# Reading a nanobody interface on a DUF5655 protein

The starting design is a 125-residue nanobody that sits against strands and loops of a bacterial DUF5655 domain-containing protein. Every structure here, like every gain, loss or tie, is computed rather than measured.

Target sequence: MAQANEVIKDRYEALKAFLLALGDDVQIKELKNYIAFKRIRNFACIEFSPQAGKIYAYIKVNPGSVNIIEGFTRDVRNIGHWGTGDLEITIISDDDIERAKPLLARSYEIN

Starting nanobody: EVQLVESGGGLVQPGGSLTLSCAASGFTVGEYPTAWYRQAPGKKRELVAGITHVGNPYYMDSVKGRFTISRDNAKNSVYLQMNSLRAEDTAVYYCATVLKSNDGDPYDESAYDLWGQGTLVTVSS

The predicted pose of the binder on its target:
Amino acid sequence: MAQANEVIKDRYEALKAFLLALGDDVQIKELKNYIAFKRIRNFACIEFSPQAGKIYAYIKVNPGSVNIIEGFTRDVRNIGHWGTGDLEITIISDDDIERAKPLLARSYEIN
Amino acid sequence: EVQLVESGGGLVQPGGSLTLSCAASGFTVGEYPTAWYRQAPGKKRELVAGITHVGNPYYMDSVKGRFTISRDNAKNSVYLQMNSLRAEDTAVYYCATVLKSNDGDPYDESAYDLWGQGTLVTVSS
């Protein structure tokens, strides 16, 4: 339990570093259940599930414009969630961060 | 046509337990964040516990360790198990959900767009 939380924290720090590096206009708003990364609008909303060992990112990329990969990306246009964003990315490993980077960058560029 | 209906409230002695139920209709509860709020007489409504659409629970500090939120998708319901009840837990308990995803704060009642009518819990010796 505590070890899994440390892995999630380290993984989040890597994700945060990438998101901040996208541009010097990136701002963070920390709410109790999720963290919003924004320019004028939120472009990535991060939710943690320490019990499941997962990080979820909600981004403003049209799900119809991506190849949905089961277990990694999900169309959430008809699912309620905290933070705006139509595409859900599930991160369970450091490799998932690398796979997510192009999508995160796309959400940043569009918003 | 969409609605939330709370049940399970009642009178209980300090130290006792109750289970509140929140039954959803017109939508699938397991695909939406759901929370319990409570309002004591003369006080503002406050978050008690919530569960995100992916099943991640969260609690206000004063109930952590005593209350457990859970979800049963087969019954389209969310539950609040309340143990070790205290007089200060006396309140009307409401369930609420977020049907439209938003950038709001889960601890801010204004972020929730569907509410039940409430169920009264009285903790008294």

Numbering runs sequentially along each chain, without an antibody scheme. Of the nanobody's binding loops, CDR1 lies along target residues I79 to W82, while CDR2 covers the strands carrying target E47, Y56, Y58 and E88. CDR3 reaches from the target's I79–T84 loop to its L31–Y34 stretch. Each candidate is made from the incumbent, the best design so far, and compared with it.

## E31→D, P33→A and D103→F

In CDR1, E31 shares a backbone hydrogen bond with target G80, and P33 rests against target G80, H81 and W82. In CDR3, D103 hydrogen-bonds to target Y34, N42 and T84. Does a candidate with all three swaps retain less predicted affinity than the incumbent?

Yes, far less. It cannot be placed reliably on the target, so there are no new contacts to inspect. Two side chains shrink and a polar one turns aromatic, but this candidate cannot separate their effects.

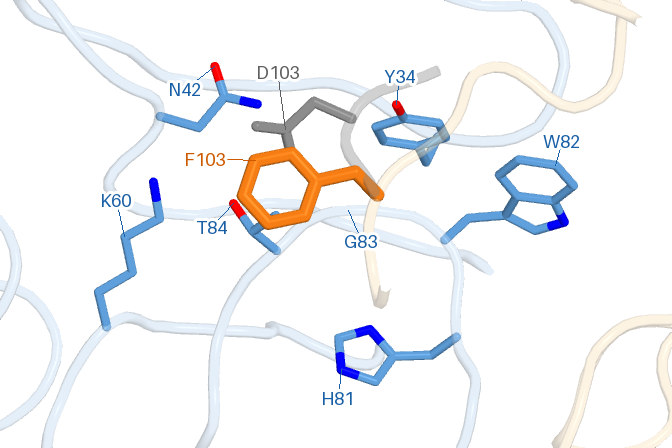
D103→F is laid onto the earlier design's pose near target Y34, N42 and T84, with the old side chain gray, the new one orange and target residues blue. These views use one predicted model apiece and draw its polar contacts as dashes; the description keeps to bonds found in a majority of the models.

## G104→W

The backbone of G104, in CDR3, hydrogen-bonds to target Y34. If tryptophan went in here, would the modelled complex be more or less stable?

Much less stable, with no dependable binding arrangement. Glycine fits tight spaces and allows unusual backbone turns, so tryptophan probably crowds the site or distorts the loop.

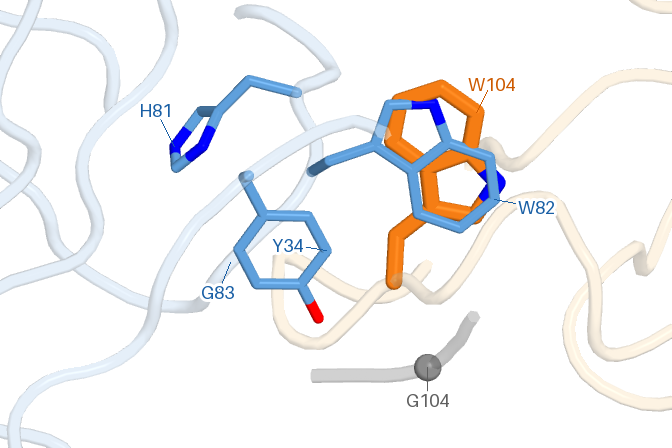
G104→W is overlaid on the earlier pose beside target Y34 and W82.

## N102→P, D103→F and Y107→L

Within CDR3, N102 bonds backbone to backbone with target G83, D103 engages target Y34, N42 and T84, and Y107 leans on target K32. Are these swaps predicted to make the binder stick better?

No, predicted binding is far worse, and the binder's position becomes uncertain. Proline lacks a backbone NH, and phenylalanine cannot reproduce aspartate's side-chain hydrogen bonds. Either could unsettle the loop, though no swap is isolated.

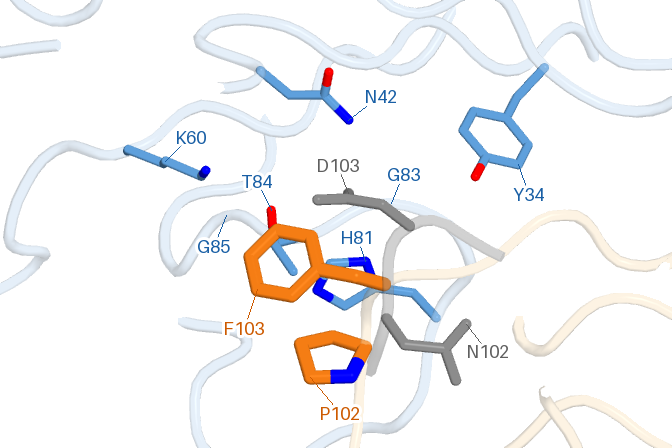
D103→F and N102→P are superimposed on the earlier pose near target N42, G83 and T84.

## E31→M

Binder E31 holds target G80 through its backbone. Can a methionine at this CDR1 position be expected to out-bind the incumbent?

No, it roughly ties, and the incumbent stays. M31 keeps the backbone bond and adds contact with target I79. The bond needs no particular side chain, which may explain the tolerance.

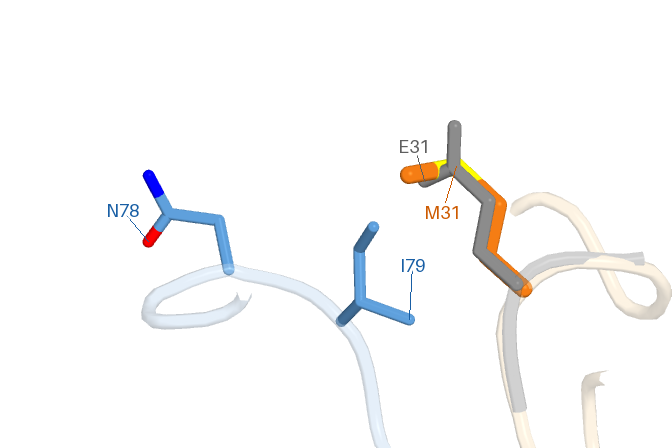
E31→M appears beside target N78 and I79.

## Y32→H

Next along CDR1, Y32 lies against target I79 and G80. How does histidine change predicted binding?

It boosts it, and this candidate becomes the incumbent. H32 keeps both contacts and adds a hydrogen bond to the backbone of target G80, although binder H53 stops resting against that glycine. The smaller ring, with its polar nitrogens, probably suits the exposed backbone there.

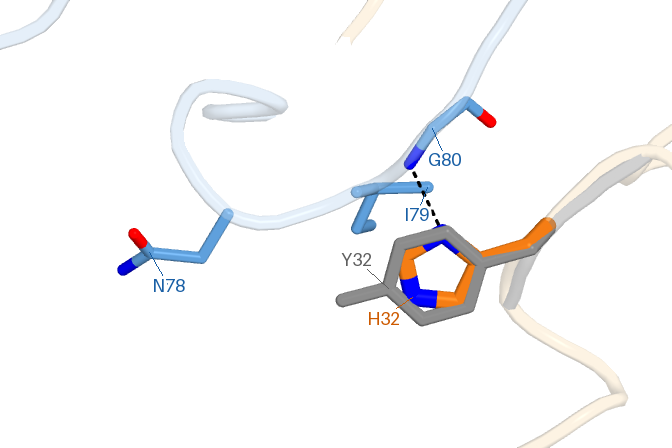
Y32→H is shown with target N78, I79 and G80.

## H53→Q, Y58→N and D105→Y

In CDR2, H53 hydrogen-bonds to target Y58 and E88 while nestling among target Y58, I79 and H81. The binder's own Y58 touches target N33, and D105 in CDR3 touches target L31. Does this candidate retain less computed affinity?

Yes, it retains less. Q53 preserves the hydrogen bonds but fits snugly only against target H81. N58 meets target K32 and bonds to N33, Y105 merely grazes target W82, and binder N56 loses target S49. Poorer packing after the removal of two rings is a plausible cause, though the blame cannot be divided.

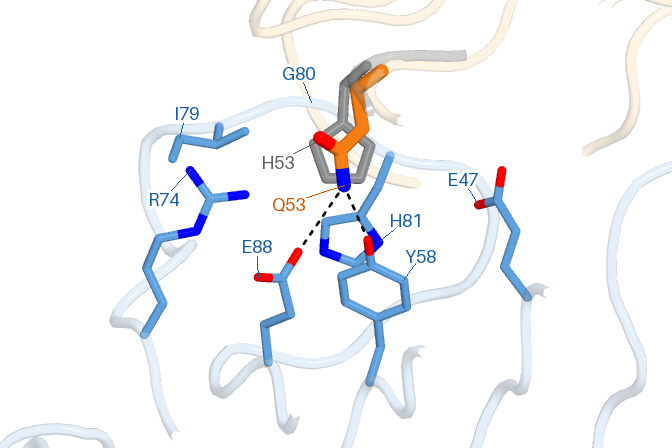
H53→Q appears among target Y58, I79, H81 and E88.

## D103→F

Binder D103 bonds to target Y34 through its backbone and to target N42 and T84 through its side chain. With phenylalanine as the only swap, would the modelled complex be more or less stable?

Far less stable, and no trustworthy placement emerges. This swap is enough to do severe damage, and may account for much of the loss in the earlier candidates carrying it. The carboxylate likely anchors CDR3 in a polar site ill suited to a bulky hydrocarbon ring.

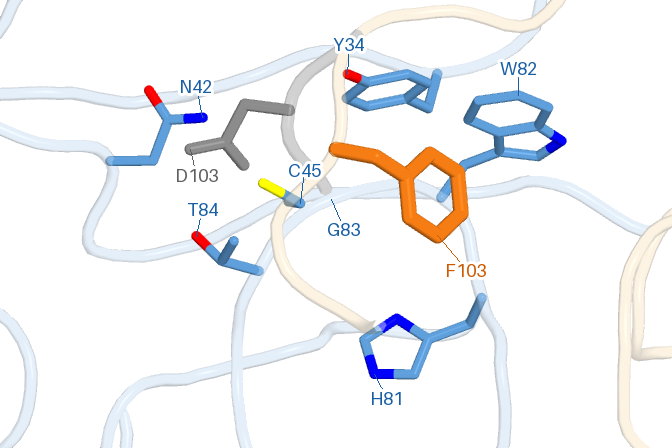
D103→F is laid over the earlier pose near target Y34, N42 and T84.

## V54→K

V54 in CDR2 sits against target Y56. Is lysine predicted to make the binder stick better?

No, predicted binding stays roughly where it was, and valine remains. K54 still touches target Y56 and forms a salt bridge with target E88. However, it also approaches the positive target R74, and binder H53 loses its bond to E88. These effects appear to cancel.

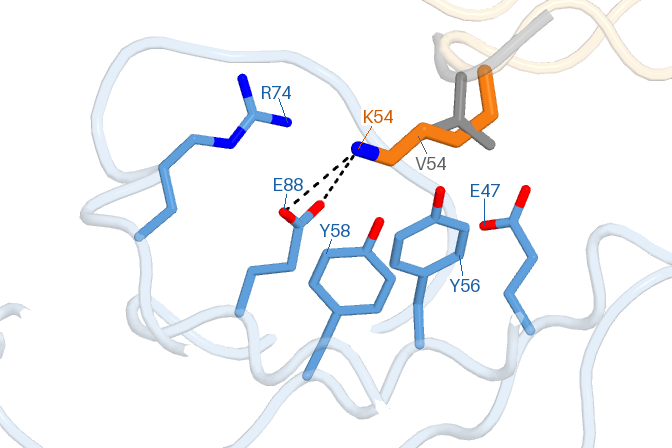
V54→K is shown with target Y56, R74 and E88.

## T52→D

T52 in CDR2 touches target E47 and hydrogen-bonds to it. Can an aspartate here out-bind the incumbent in the predictions?

No, it falls short. D52 puts a negative charge beside target E47, probably replacing a useful bond with repulsion. Binder E31 gains a salt bridge to target R74 but loses its backbone bond to G80, and binder N56 lets go of target S49.

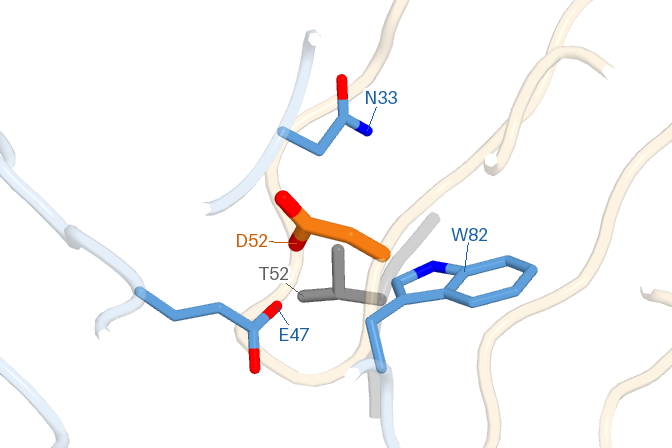
T52→D appears near target N33, E47 and W82.

## P33→V

P33 in CDR1 rests against target G80, H81 and W82. What does valine do to computed binding?

It strengthens it, and V33 joins H32 in the incumbent. V33 keeps contact with target H81 and W82 and forms a backbone hydrogen bond with G80. Valine has the backbone NH that proline lacks, a likely source of the gain. Elsewhere, binder Y58 gains a bond to target W82, and binder V98 reaches target G80.

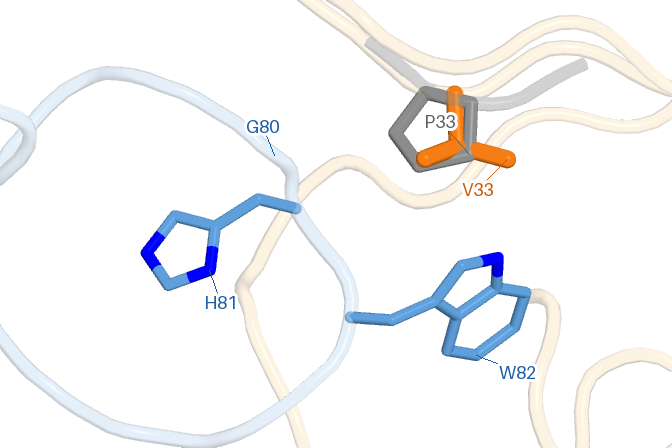
P33→V is shown beside target G80, H81 and W82.

## H32→Y

Binder H32 now touches target G80 and bonds to its backbone. With V33 next door, does a return to tyrosine leave less predicted affinity?

Yes, it leaves less. Y32 lies against target I79 and G80 without the hydrogen bond, and binder V98 loses its contact with G80. In this setting, histidine's bond seems worth more than tyrosine's broader surface.

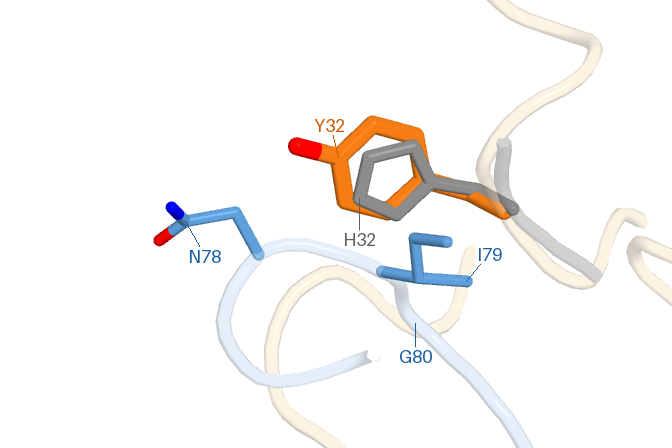
H32→Y appears with target N78, I79 and G80.

## N56→D, L99→E and Y112→R

N56 in CDR2 bonds to the backbone of target F48 and touches S49. In CDR3, L99 only brushes target G80, while Y112 rests on target W82. If these swaps went in, would the modelled complex be more or less stable?

Much less stable, with no reliable docking arrangement. Each swap introduces a charge. D56 might be repelled by target E47, and R112 removes an aromatic partner of target W82, but neither explanation is tested alone.

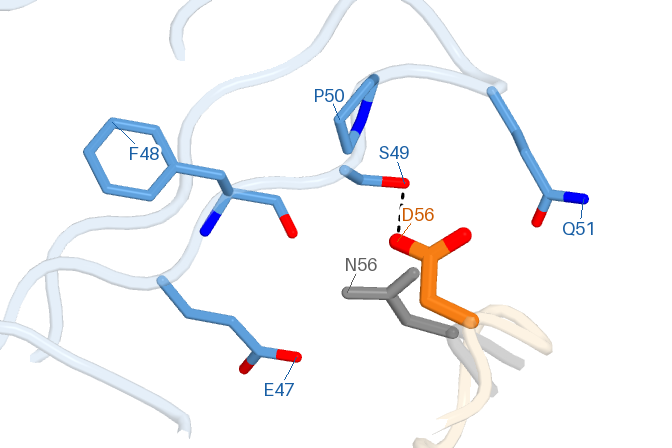
N56→D is shown near target E47, F48 and S49.

## E31→D, V33→I and Y58→F

Binder E31 and V33 both bond to the backbone of target G80, and V33 also touches target H81 and W82. Binder Y58 meets target N33 and hydrogen-bonds to W82. Are these swaps predicted to tighten the binder's hold?

No, predicted binding is worse. The backbone bonds survive, D31 adds contact with target I79, and I33 presses against target G80 as well. F58 touches target N33 and W82 but has no hydroxyl for the hydrogen bond. That loss or isoleucine's extra bulk could be responsible.

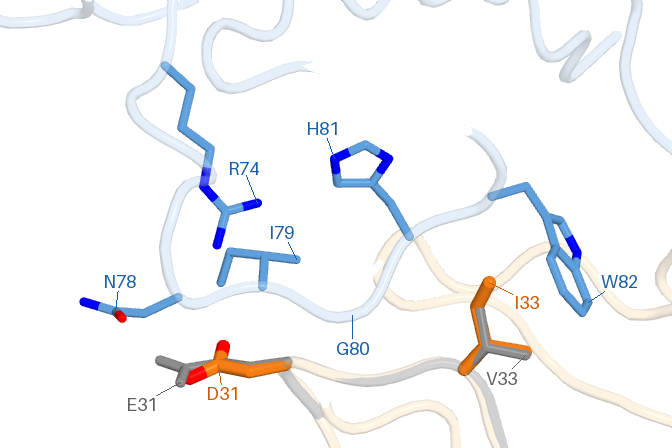
V33→I and E31→D appear along target I79, G80, H81 and W82.

## Y58→N

Binder Y58, in CDR2, offers its ring to target N33 and its hydroxyl to target W82. Can asparagine alone be expected to out-bind the incumbent?

No, it comes up short. N58 hydrogen-bonds to target N33 but no longer reaches W82, and binder P106 loses contact with target Y34. Tyrosine probably helps by combining a ring with a polar tip, which neither asparagine nor phenylalanine does.

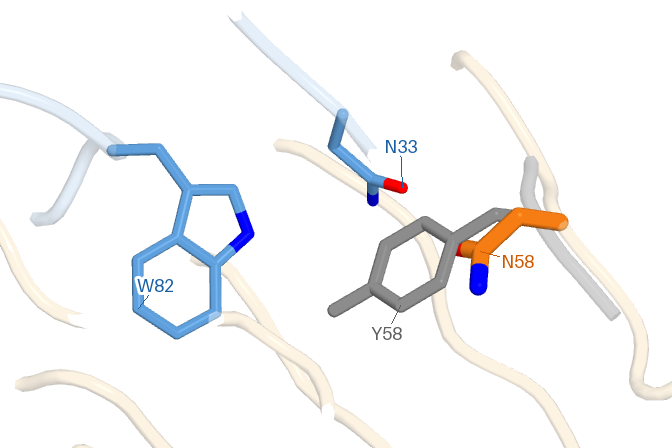
Binder Y58→N is shown with target N33 and W82.

## E31→D, H32→Y and Y107→L

In CDR1, E31 and H32 both hydrogen-bond to the backbone of target G80. In CDR3, Y107 leans on target K32. How do these swaps together change predicted binding?

They boost it, and all three pass into the incumbent. D31 keeps its backbone bond and touches target I79, Y32 lies against target I79 and G80, and L107 maintains contact with target K32. That lysine also gains a hydrogen bond from the backbone of binder Y59 and a contact with binder P106, which leaves target N33. Binder V98 again loses target G80.

Since H32→Y alone hurts this same design, the gain presumably comes from the other swaps or from the combination. A closer fit around target K32 is one possibility, but no single swap can claim the credit.

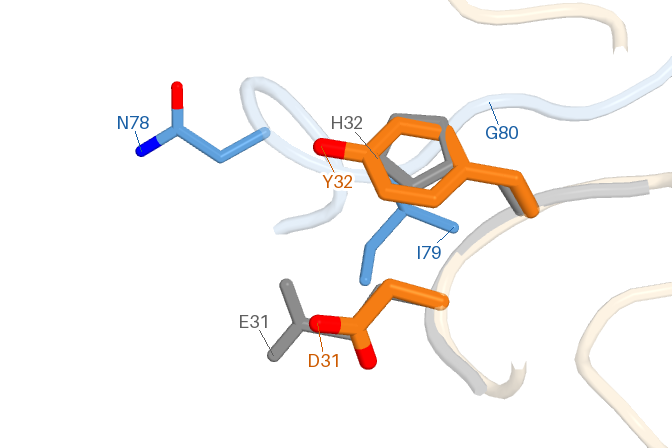
H32→Y and E31→D appear beside target N78, I79 and G80.

## Y58→F, V98→A and N102→L

Binder Y58 contacts target N33 and bonds to W82. In CDR3, V98 touches that same tryptophan, and N102 pairs its backbone with target G83. Does this candidate retain less predicted affinity?

Yes, far less, and its placement is unresolved. Removing a hydroxyl and trimming valine may weaken the hold on target W82, while leucine may disturb CDR3. Their separate contributions are unknown.

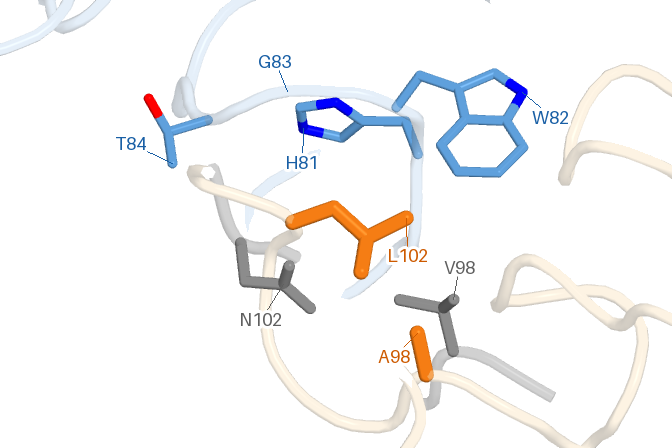
N102→L and V98→A are shown near target H81, W82, G83 and T84.

## D103→F alongside D31, Y32, V33 and L107

In the current incumbent, D103 still hydrogen-bonds to target Y34, N42 and T84. If phenylalanine went in now, would the computed complex be more or less stable?

Far less stable, once more without a credible binding position. The changes elsewhere apparently cannot replace this polar anchor.

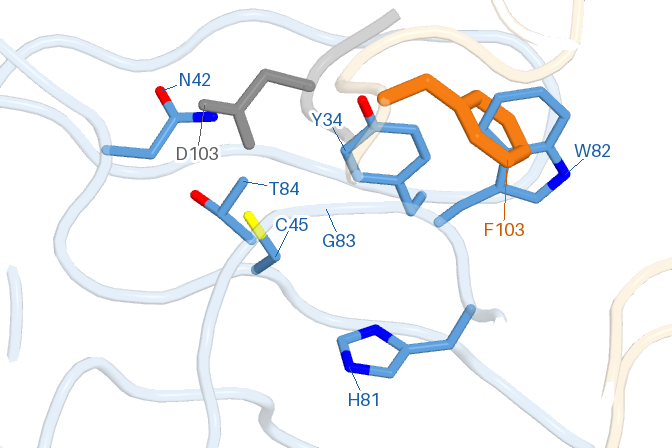
D103→F is superimposed on the earlier pose among target Y34, N42 and T84.

## D31→I, Y32→H and V98→L

Binder D31 touches target I79 and bonds to G80, binder Y32 lies against both, and binder V98 rests on target W82. Are these swaps expected to make the binder stick better?

No, they make predicted binding worse. H32 bonds to the backbone of target G80, and L98 spreads across target G80, H81 and W82, but I31 only skims the loop and loses its backbone bond. Binder S101 also loses its hydrogen bonds to target I79 and H81, although binder N102 gains one to H81. The added bulk may shift the loops out of alignment, but the responsible swap is unclear.

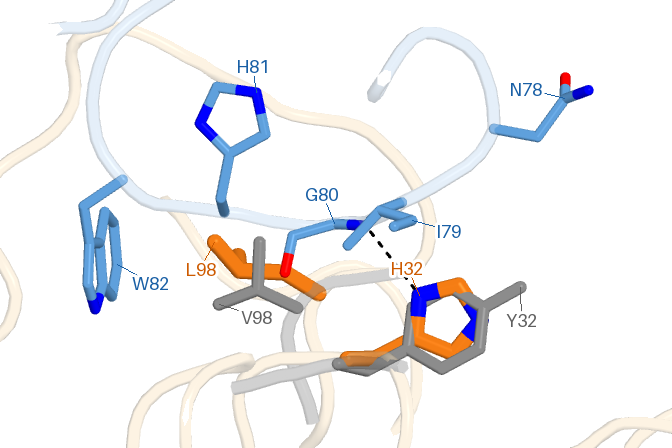
V98→L and Y32→H appear along target I79, G80, H81 and W82.

## The overall best design

The best design is the incumbent formed by E31→D, H32→Y and Y107→L. Because position 32 returns to tyrosine, it differs from the start by E31→D, P33→V and Y107→L. Its predicted binding is far better than the start's, and its interface is modelled with confidence.

Final sequence: EVQLVESGGGLVQPGGSLTLSCAASGFTVGDYVTAWYRQAPGKKRELVAGITHVGNPYYMDSVKGRFTISRDNAKNSVYLQMNSLRAEDTAVYYCATVLKSNDGDPLDESAYDLWGQGTLVTVSS

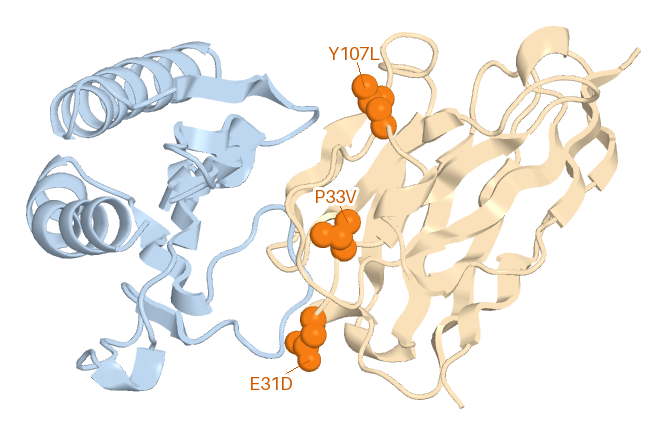
The whole final complex shows the target in pale blue and the binder in pale orange, with side chains that differ from the start as orange spheres.

## What this target wants from a binder

The predictions favor a binder that hydrogen-bonds to the backbone of the target's I79–T84 loop, using binder positions 31, 33 and 101 to 103. Valine beats proline at 33, probably through its free backbone NH. Aspartate at 103 suits target N42 and T84, with glycine beside it at 104. Around target W82, the favored binder side chains are V33, V98, P106, A111 and Y112, with tyrosine at 58 supplying a hydrogen bond.

Over the strands, the predictions favor neutral polar side chains at binder 52, 53 and 56, facing the acidic target E47 and E88. Binder 31 tolerates methionine, and 54 tolerates lysine. Position 32 depends on context: histidine wins the single-swap comparisons, yet tyrosine appears in the best design together with D31 and L107, the latter resting against target K32.

The clearest things to avoid, by these predictions, are bulky aromatics at binder 103 or 104, a negative charge beside target E47, and swaps that give up the hydrogen bond to target W82.